User: The target is a thioredoxin-like protein from Hyphomicrobiales: MRAMAAELIVFERDGCPWCQRWNREVGAVYDKTDEAKRLPLRRVNLDRGTAQGLRLDMPVRFTPTFVVVDQDREVGRITGYINDDTFWGLLGTLIAKLPPPVAESSVSAIQR

The starting design is a 70-residue minibinder: QNIEEELKKYENDPKEYYLEIFVLDKKGIVELFQVTFNGKKGVKYLILYIREIKKMFPGYEIELKIKKRN

Predicted structure:
Amino acid sequence: MRAMAAELIVFERDGCPWCQRWNREVGAVYDKTDEAKRLPLRRVNLDRGTAQGLRLDMPVRFTPTFVVVDQDREVGRITGYINDDTFWGLLGTLIAKLPPPVAESSVSAIQR
Amino acid sequence: QNIEEELKKYENDPKEYYLEIFVLDKKGIVELFQVTFNGKKGVKYLILYIREIKKMFPGYEIELKIKKRN
Repeated sequence: MRAMAAELIVFERDGCPWCQRWNREVGAVYDKTDEAKRLPLRRVNLDRGTAQGLRLDMPVRFTPTFVVVDQDREVGRITGYINDDTFWGLLGTLIAKLPPPVAESSVSAIQR
Repeated sequence: QNIEEELKKYENDPKEYYLEIFVLDKKGIVELFQVTFNGKKGVKYLILYIREIKKMFPGYEIELKIKKRN
């Protein structure tokens, strides 16, 4: 049985220059980071659909938009991408809002 | 005008906010940035973020809108 985990959702569109830059600078290595362990990445392309089952504070209208969700509920968002340093800094403030991970102590007991 | 001073008013506010950053030219909005923030660290990174936006869009007008997150 899988517990619902927090995730980072990137909303993107085809031909979005800032999306392309983020993908080259961050997205290409995101899965290797400590942040990705807390926030697995999920990609949603607005040209091909929407993210169903999420409780977002507001619609996503601009790309790229990064939304941190926990149990399908929005924790916070960052719209736009300027550079990696500000991205990681802002994302870190959202990760700090998440409850501590439970993996080390009781994960198998909880999941049973 | 003094965007950084306006944001510092929120450093000790425990509530969460959305910041919308509008980059404008004569035709309207060129870019829009939205960030959820709260507290001193949130304001710190927003100030850094806005400084980078100003470098990227020199000569453009930048407007802010702050809305409380419910």

Where do they meet?

Model: The binder's second strand pairs with the target strand around Arg77 and Thr79. Its second helix covers the target's Ile82 and Leu90, while its first strand and tail reach the target's Asp57 loop. All structures and outcomes here are model predictions, not experimental findings.

User: Does substituting the binder's isoleucine 53 to leucine favour or disfavour binding?

Model: Ile53, in the second helix, rests against the target's Ile82. The substitution is predicted to do neither, so the parent sequence, the best design so far, stands. The variant cannot be placed reliably, leaving no contacts to explain the tie.

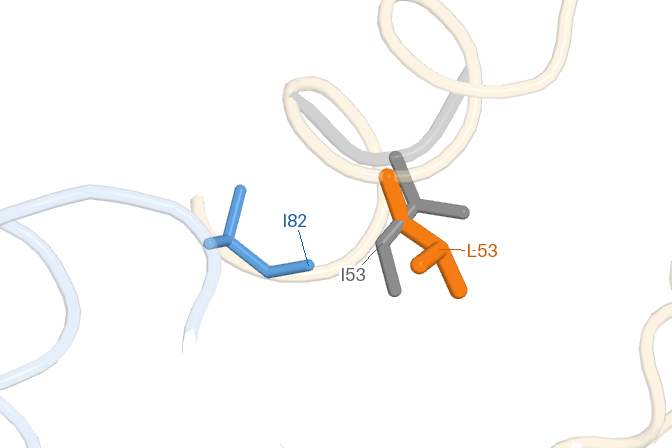
Isoleucine 53 to leucine beside target Ile82, with the old side chain gray, the new one orange and the target blue. Only one of the repeated predictions is pictured each time, with dashes for its possible hydrogen bonds; the description keeps to bonds found in a majority of the models.

User: Rate glutamine 34 to tryptophan as a modification.

Model: Gln34, in the second strand, shares a backbone hydrogen bond with target Thr79. Neutral, by prediction, and not adopted. Tryptophan keeps that bond, adds another to Thr79 and touches target Met58 and Arg77, apparently without net benefit.

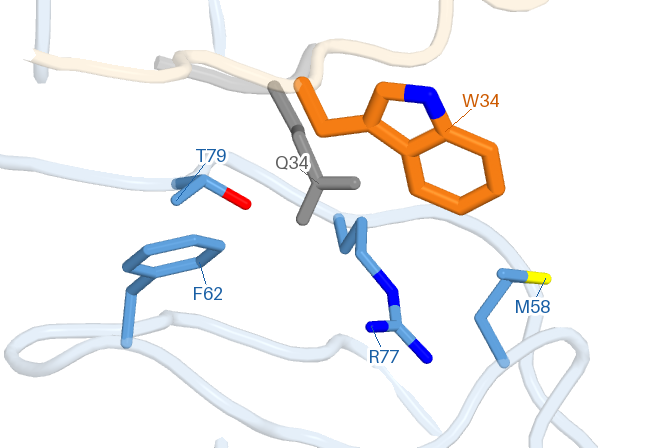
Glutamine 34 to tryptophan, with target Met58, Phe62, Arg77 and Thr79.

User: What happens when the binder carries glutamate 52 to threonine?

Model: Glu52, in the second helix, touches target Ile82 and hydrogen-bonds to Asn83. Predicted binding stays level, so glutamate remains. The variant's placement is too uncertain to say why.

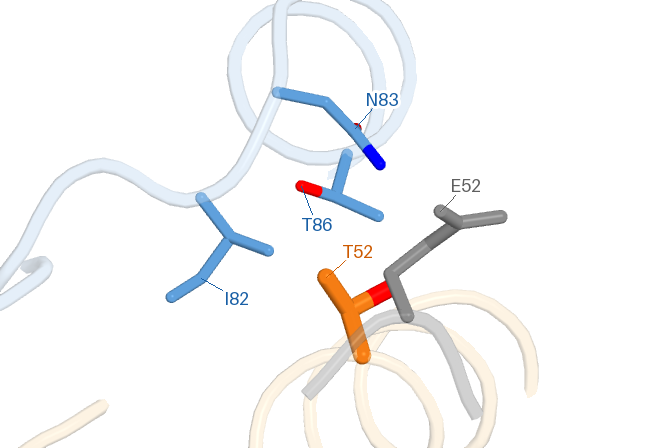
Glutamate 52 to threonine, with target Ile82, Asn83 and Thr86.

User: Asparagine 38 to tryptophan: keep or toss?

Model: Asn38, in a loop, grazes target Lys97. Either, since modelled binding is unaffected; the parent sequence stays. Tryptophan lies more fully against Lys97, but contact with a flexible lysine may be worth little.

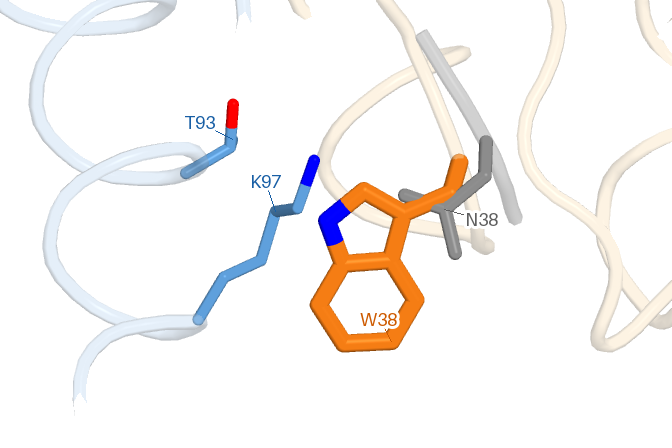
Asparagine 38 to tryptophan, with target Thr93 and Lys97.

User: How would arginine 69 to glutamate change engagement with the target?

Model: Arg69, in the tail, forms a salt bridge with target Asp57 and hydrogen-bonds to the backbone of Glu74 and Val75, though it lies near the positive Lys97. The substitution weakens predicted engagement and is dropped. No dependable pose emerges, but glutamate cannot donate those hydrogen bonds and probably repels Asp57.

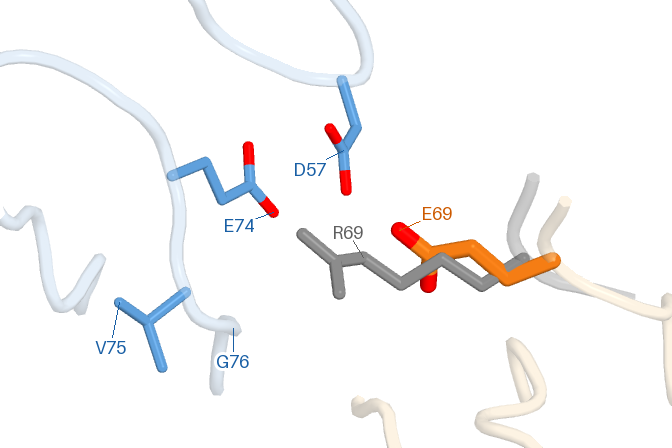
Arginine 69 to glutamate, overlaid on the earlier design's pose, with target Asp57, Glu74 and Val75.

User: Comment on whether tyrosine 49 to aspartate favours binding.

Model: Tyr49, in the second helix, nestles among target Ile82, Thr86 and Leu90 and hydrogen-bonds to Thr79's backbone. Aspartate is predicted to disfavour binding, so tyrosine stays. The new contacts are uncertain, but a short, charged side chain probably suits this largely nonpolar patch poorly.

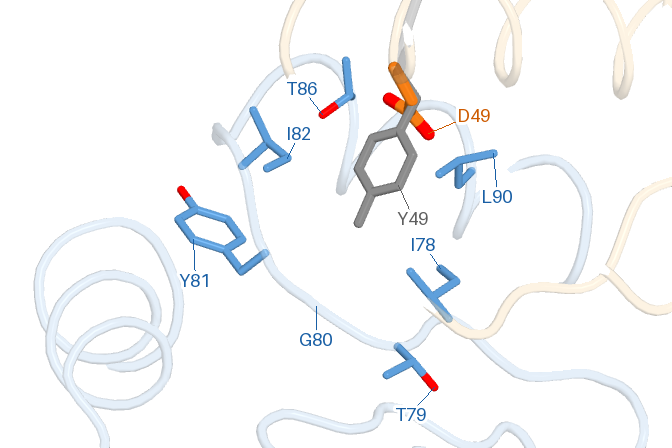
Tyrosine 49 to aspartate, overlaid on the earlier design's pose, with target Thr79, Ile82, Thr86 and Leu90.

User: How do you rate leucine 32 to alanine?

Model: Leu32, in the second strand, leans on target Phe62. Most likely neutral in the model, so leucine is retained. Alanine still reaches Phe62, suggesting that bulk matters little here.

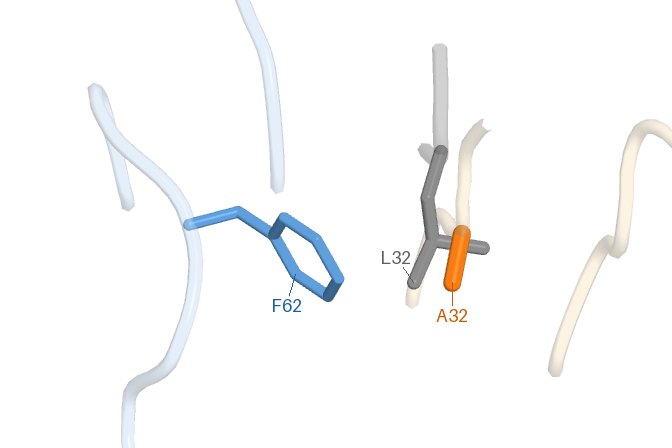
Leucine 32 to alanine, with target Phe62.

User: What happens to binding with glutamate 31 to arginine?

Model: Glu31, in the second strand, has no consistent contact with the target. Binding is predicted to improve, and Arg31 enters the parent sequence. It only brushes target Trp18, which hardly explains the gain; the charge reversal may contribute.

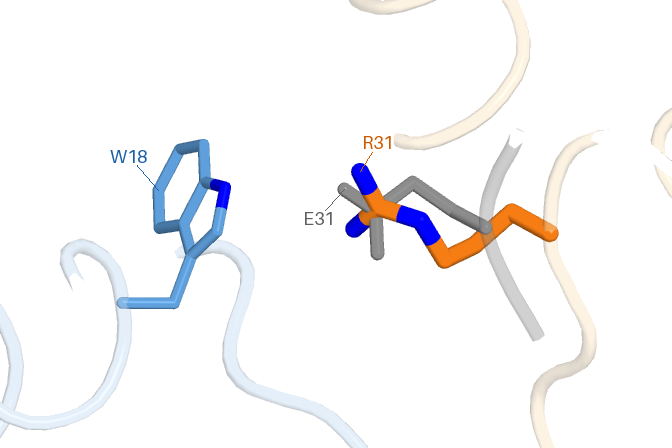
Glutamate 31 to arginine, with target Trp18.

User: Tyrosine 45 to alanine: keep or toss, binding-wise?

Model: Tyr45, in the second helix, lies against Gly89, Leu90 and Thr93 on a target helix. Keep; predicted binding improves greatly, and Ala45 is carried forward. Alanine just skims the same residues. The bulky ring may have held the helices apart, whereas small, helix-friendly alanine could let the surrounding interface settle.

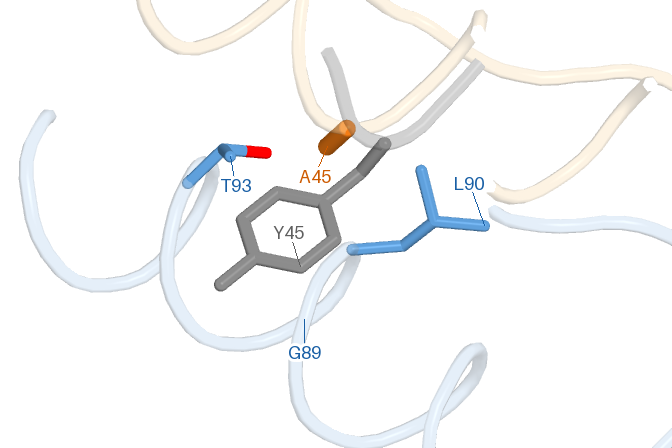
Tyrosine 45 to alanine, with target Gly89, Leu90 and Thr93.

User: How would tyrosine 18 to aspartate change engagement?

Model: Tyr18, in the first strand, rests on target Asp57 and Met58 and hydrogen-bonds to Asp57. This step sharply weakens computed engagement and is discarded. The variant has no reliable placement, but aspartate presumably sacrifices the ring's packing and sets one negative charge beside another.

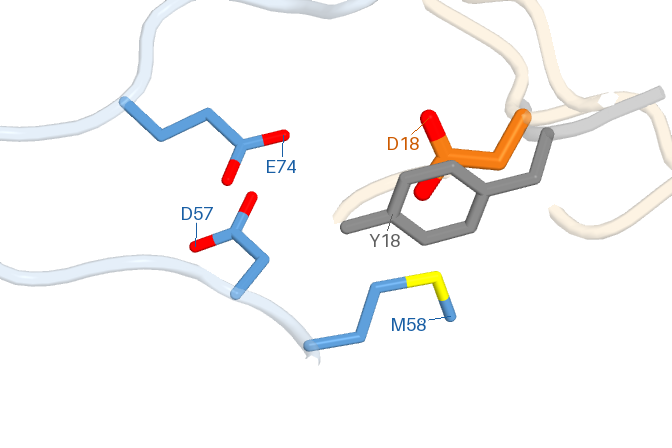
Tyrosine 18 to aspartate, with target Asp57, Met58 and Glu74.

User: Does leucine 32 to proline favour or disfavour binding?

Model: Leu32 still contacts target Phe62. Proline strongly favours predicted binding and joins the parent sequence. It keeps that contact, and hydrogen bonds appear from binder Arg31 and Tyr49 to the target backbone at Tyr81 and Gly80, respectively. Binder Gln34 loses some contact with target Thr79, though their backbone pairing survives. Proline's ring may hold the strand in a shape that positions other residues better.

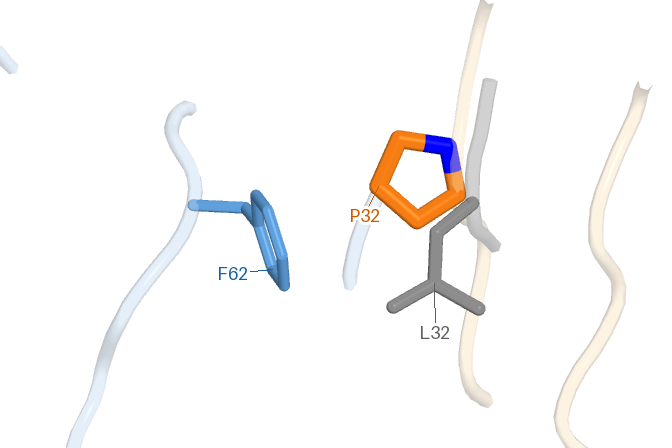
Leucine 32 to proline, with target Phe62.

User: Rate proline 32 to glutamine.

Model: Pro32 sits against target Phe62. Very harmful, the predictions say, so proline stays. Glutamine scarcely reaches Phe62, and both newly gained hydrogen bonds vanish. Since alanine and leucine perform alike, proline's advantage probably comes from backbone restraint more than size.

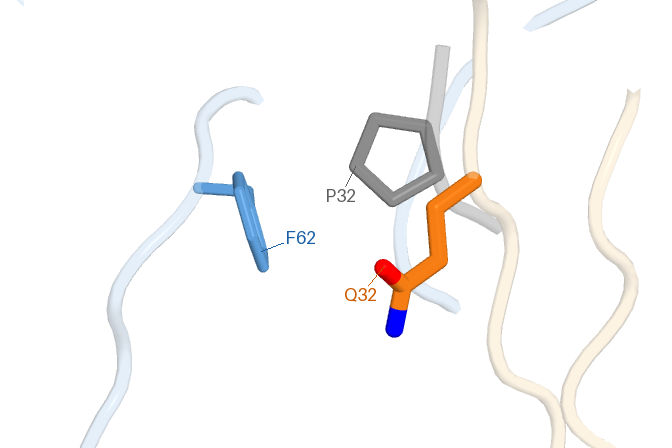
Proline 32 to glutamine, with target Phe62.

User: What happens when the binder carries leucine 46 to arginine?

Model: Leu46, in the second helix, lightly contacts target Leu90. Predicted binding deteriorates severely, and leucine remains. Arginine presses against Leu90 and hydrogen-bonds to target Thr93. Binder Gln34 gains a bond to target Thr79, but binder Tyr49 loses its bond to Gly80. Placing a charge against nonpolar surface may cost more than the added contacts return.

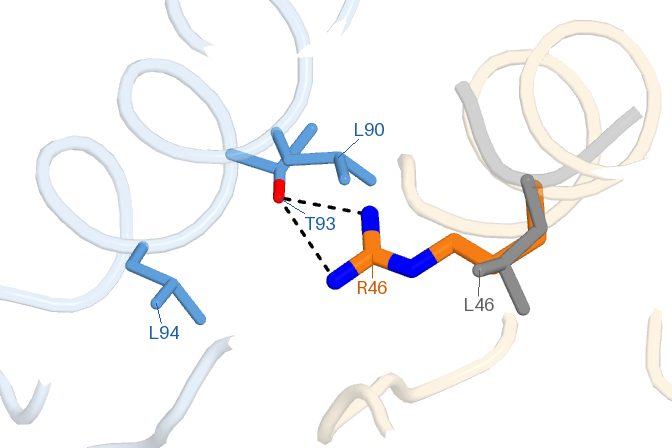
Leucine 46 to arginine, with target Leu90, Thr93 and Leu94.

User: Arginine 69 to tyrosine: keep or toss?

Model: Arg69 links the tail to target Asp57, Glu74 and Val75. Toss; modelled binding worsens greatly. Tyrosine's contacts cannot be assigned with confidence. As glutamate also fares poorly, the site likely depends on arginine's positive charge and hydrogen-bond donors.

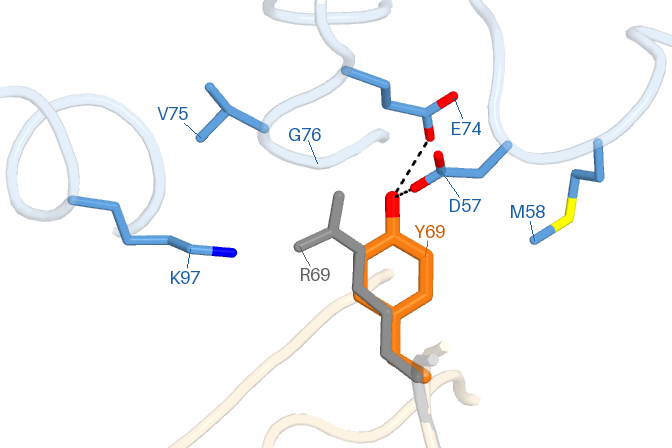
Arginine 69 to tyrosine, with target Asp57, Glu74, Val75 and Lys97.

User: How would glutamine 34 to arginine change engagement?

Model: Gln34 now touches target Met58 while pairing with Thr79. Expected engagement becomes much weaker, so the parent sequence holds. Arginine preserves both contacts, but binder Tyr49 loses its bond to target Gly80. Tryptophan is tolerated in an earlier step, so charge, perhaps repelling target Arg77, is a likelier cause than bulk.

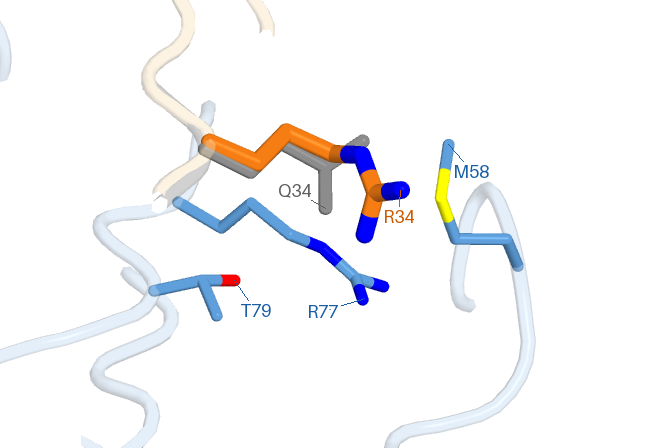
Glutamine 34 to arginine, with target Met58, Arg77 and Thr79.

User: Comment on whether tyrosine 49 to histidine favours binding.

Model: Tyr49 hydrogen-bonds to the target backbone at Thr79 and Gly80 and contacts Ile82, Thr86 and Leu90. Histidine disfavours predicted binding and is not kept. It retains Ile82 and Leu90 but loses Thr86 and both bonds, while binder Glu52 gains contact with Ile82. Like aspartate, it is probably too short to replace tyrosine's ring and hydroxyl.

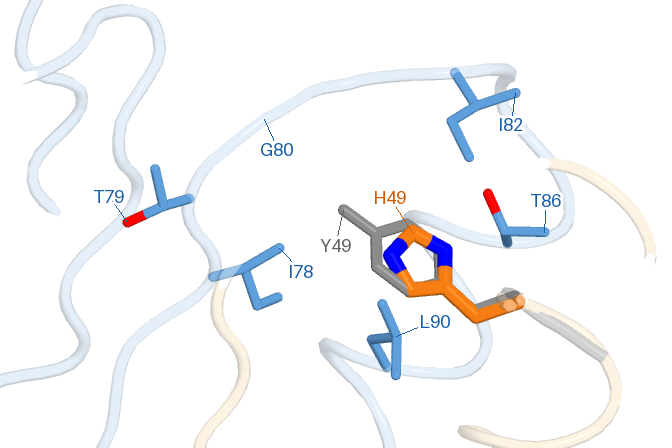
Tyrosine 49 to histidine, with target Thr79, Gly80, Ile82, Thr86 and Leu90.

User: Which design comes out best, and what does this target want?

Model: The best combines glutamate 31 to arginine, tyrosine 45 to alanine and leucine 32 to proline. It has a confidently modelled interface and is predicted to bind far better than the start.

Its sequence is: QNIEEELKKYENDPKEYYLEIFVLDKKGIVRPFQVTFNGKKGVKALILYIREIKKMFPGYEIELKIKKRN

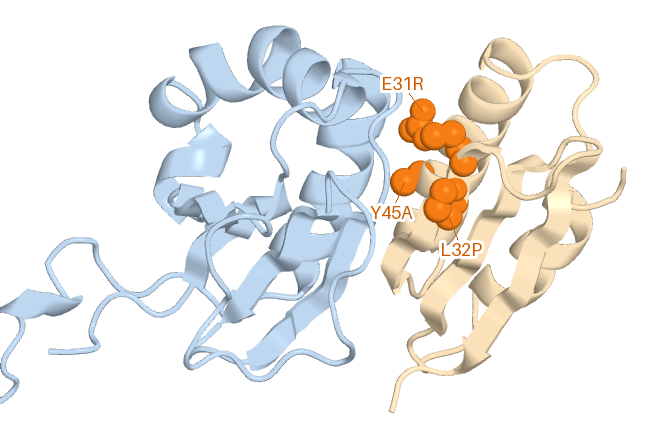
The final complex, with the target pale blue, the binder pale orange and side chains that differ from the start as orange spheres.

The predictions favour a binder strand paired through positions 34 and 36 with target Thr79 and Arg77, preceded by arginine at 31 and rigid proline at 32. On the binder's helix, they favour a small residue at 45 and tyrosine at 49, whose ring meets nonpolar surface while its hydroxyl reaches the target backbone. Binder Phe33, Val35, Ile53 and Met56 add hydrophobic cover over target Ile82 and Leu90, while binder Tyr18 and Arg69 offer target Asp57 a hydrogen bond and a positive charge.

They disfavour acidic residues at binder positions 18, 49 and 69, arginine at 34 or 46, glutamine at 32, histidine at 49, and tyrosine at 45 or 69. Extra contact alone, as with tryptophan at 34 or 38, brings no predicted gain.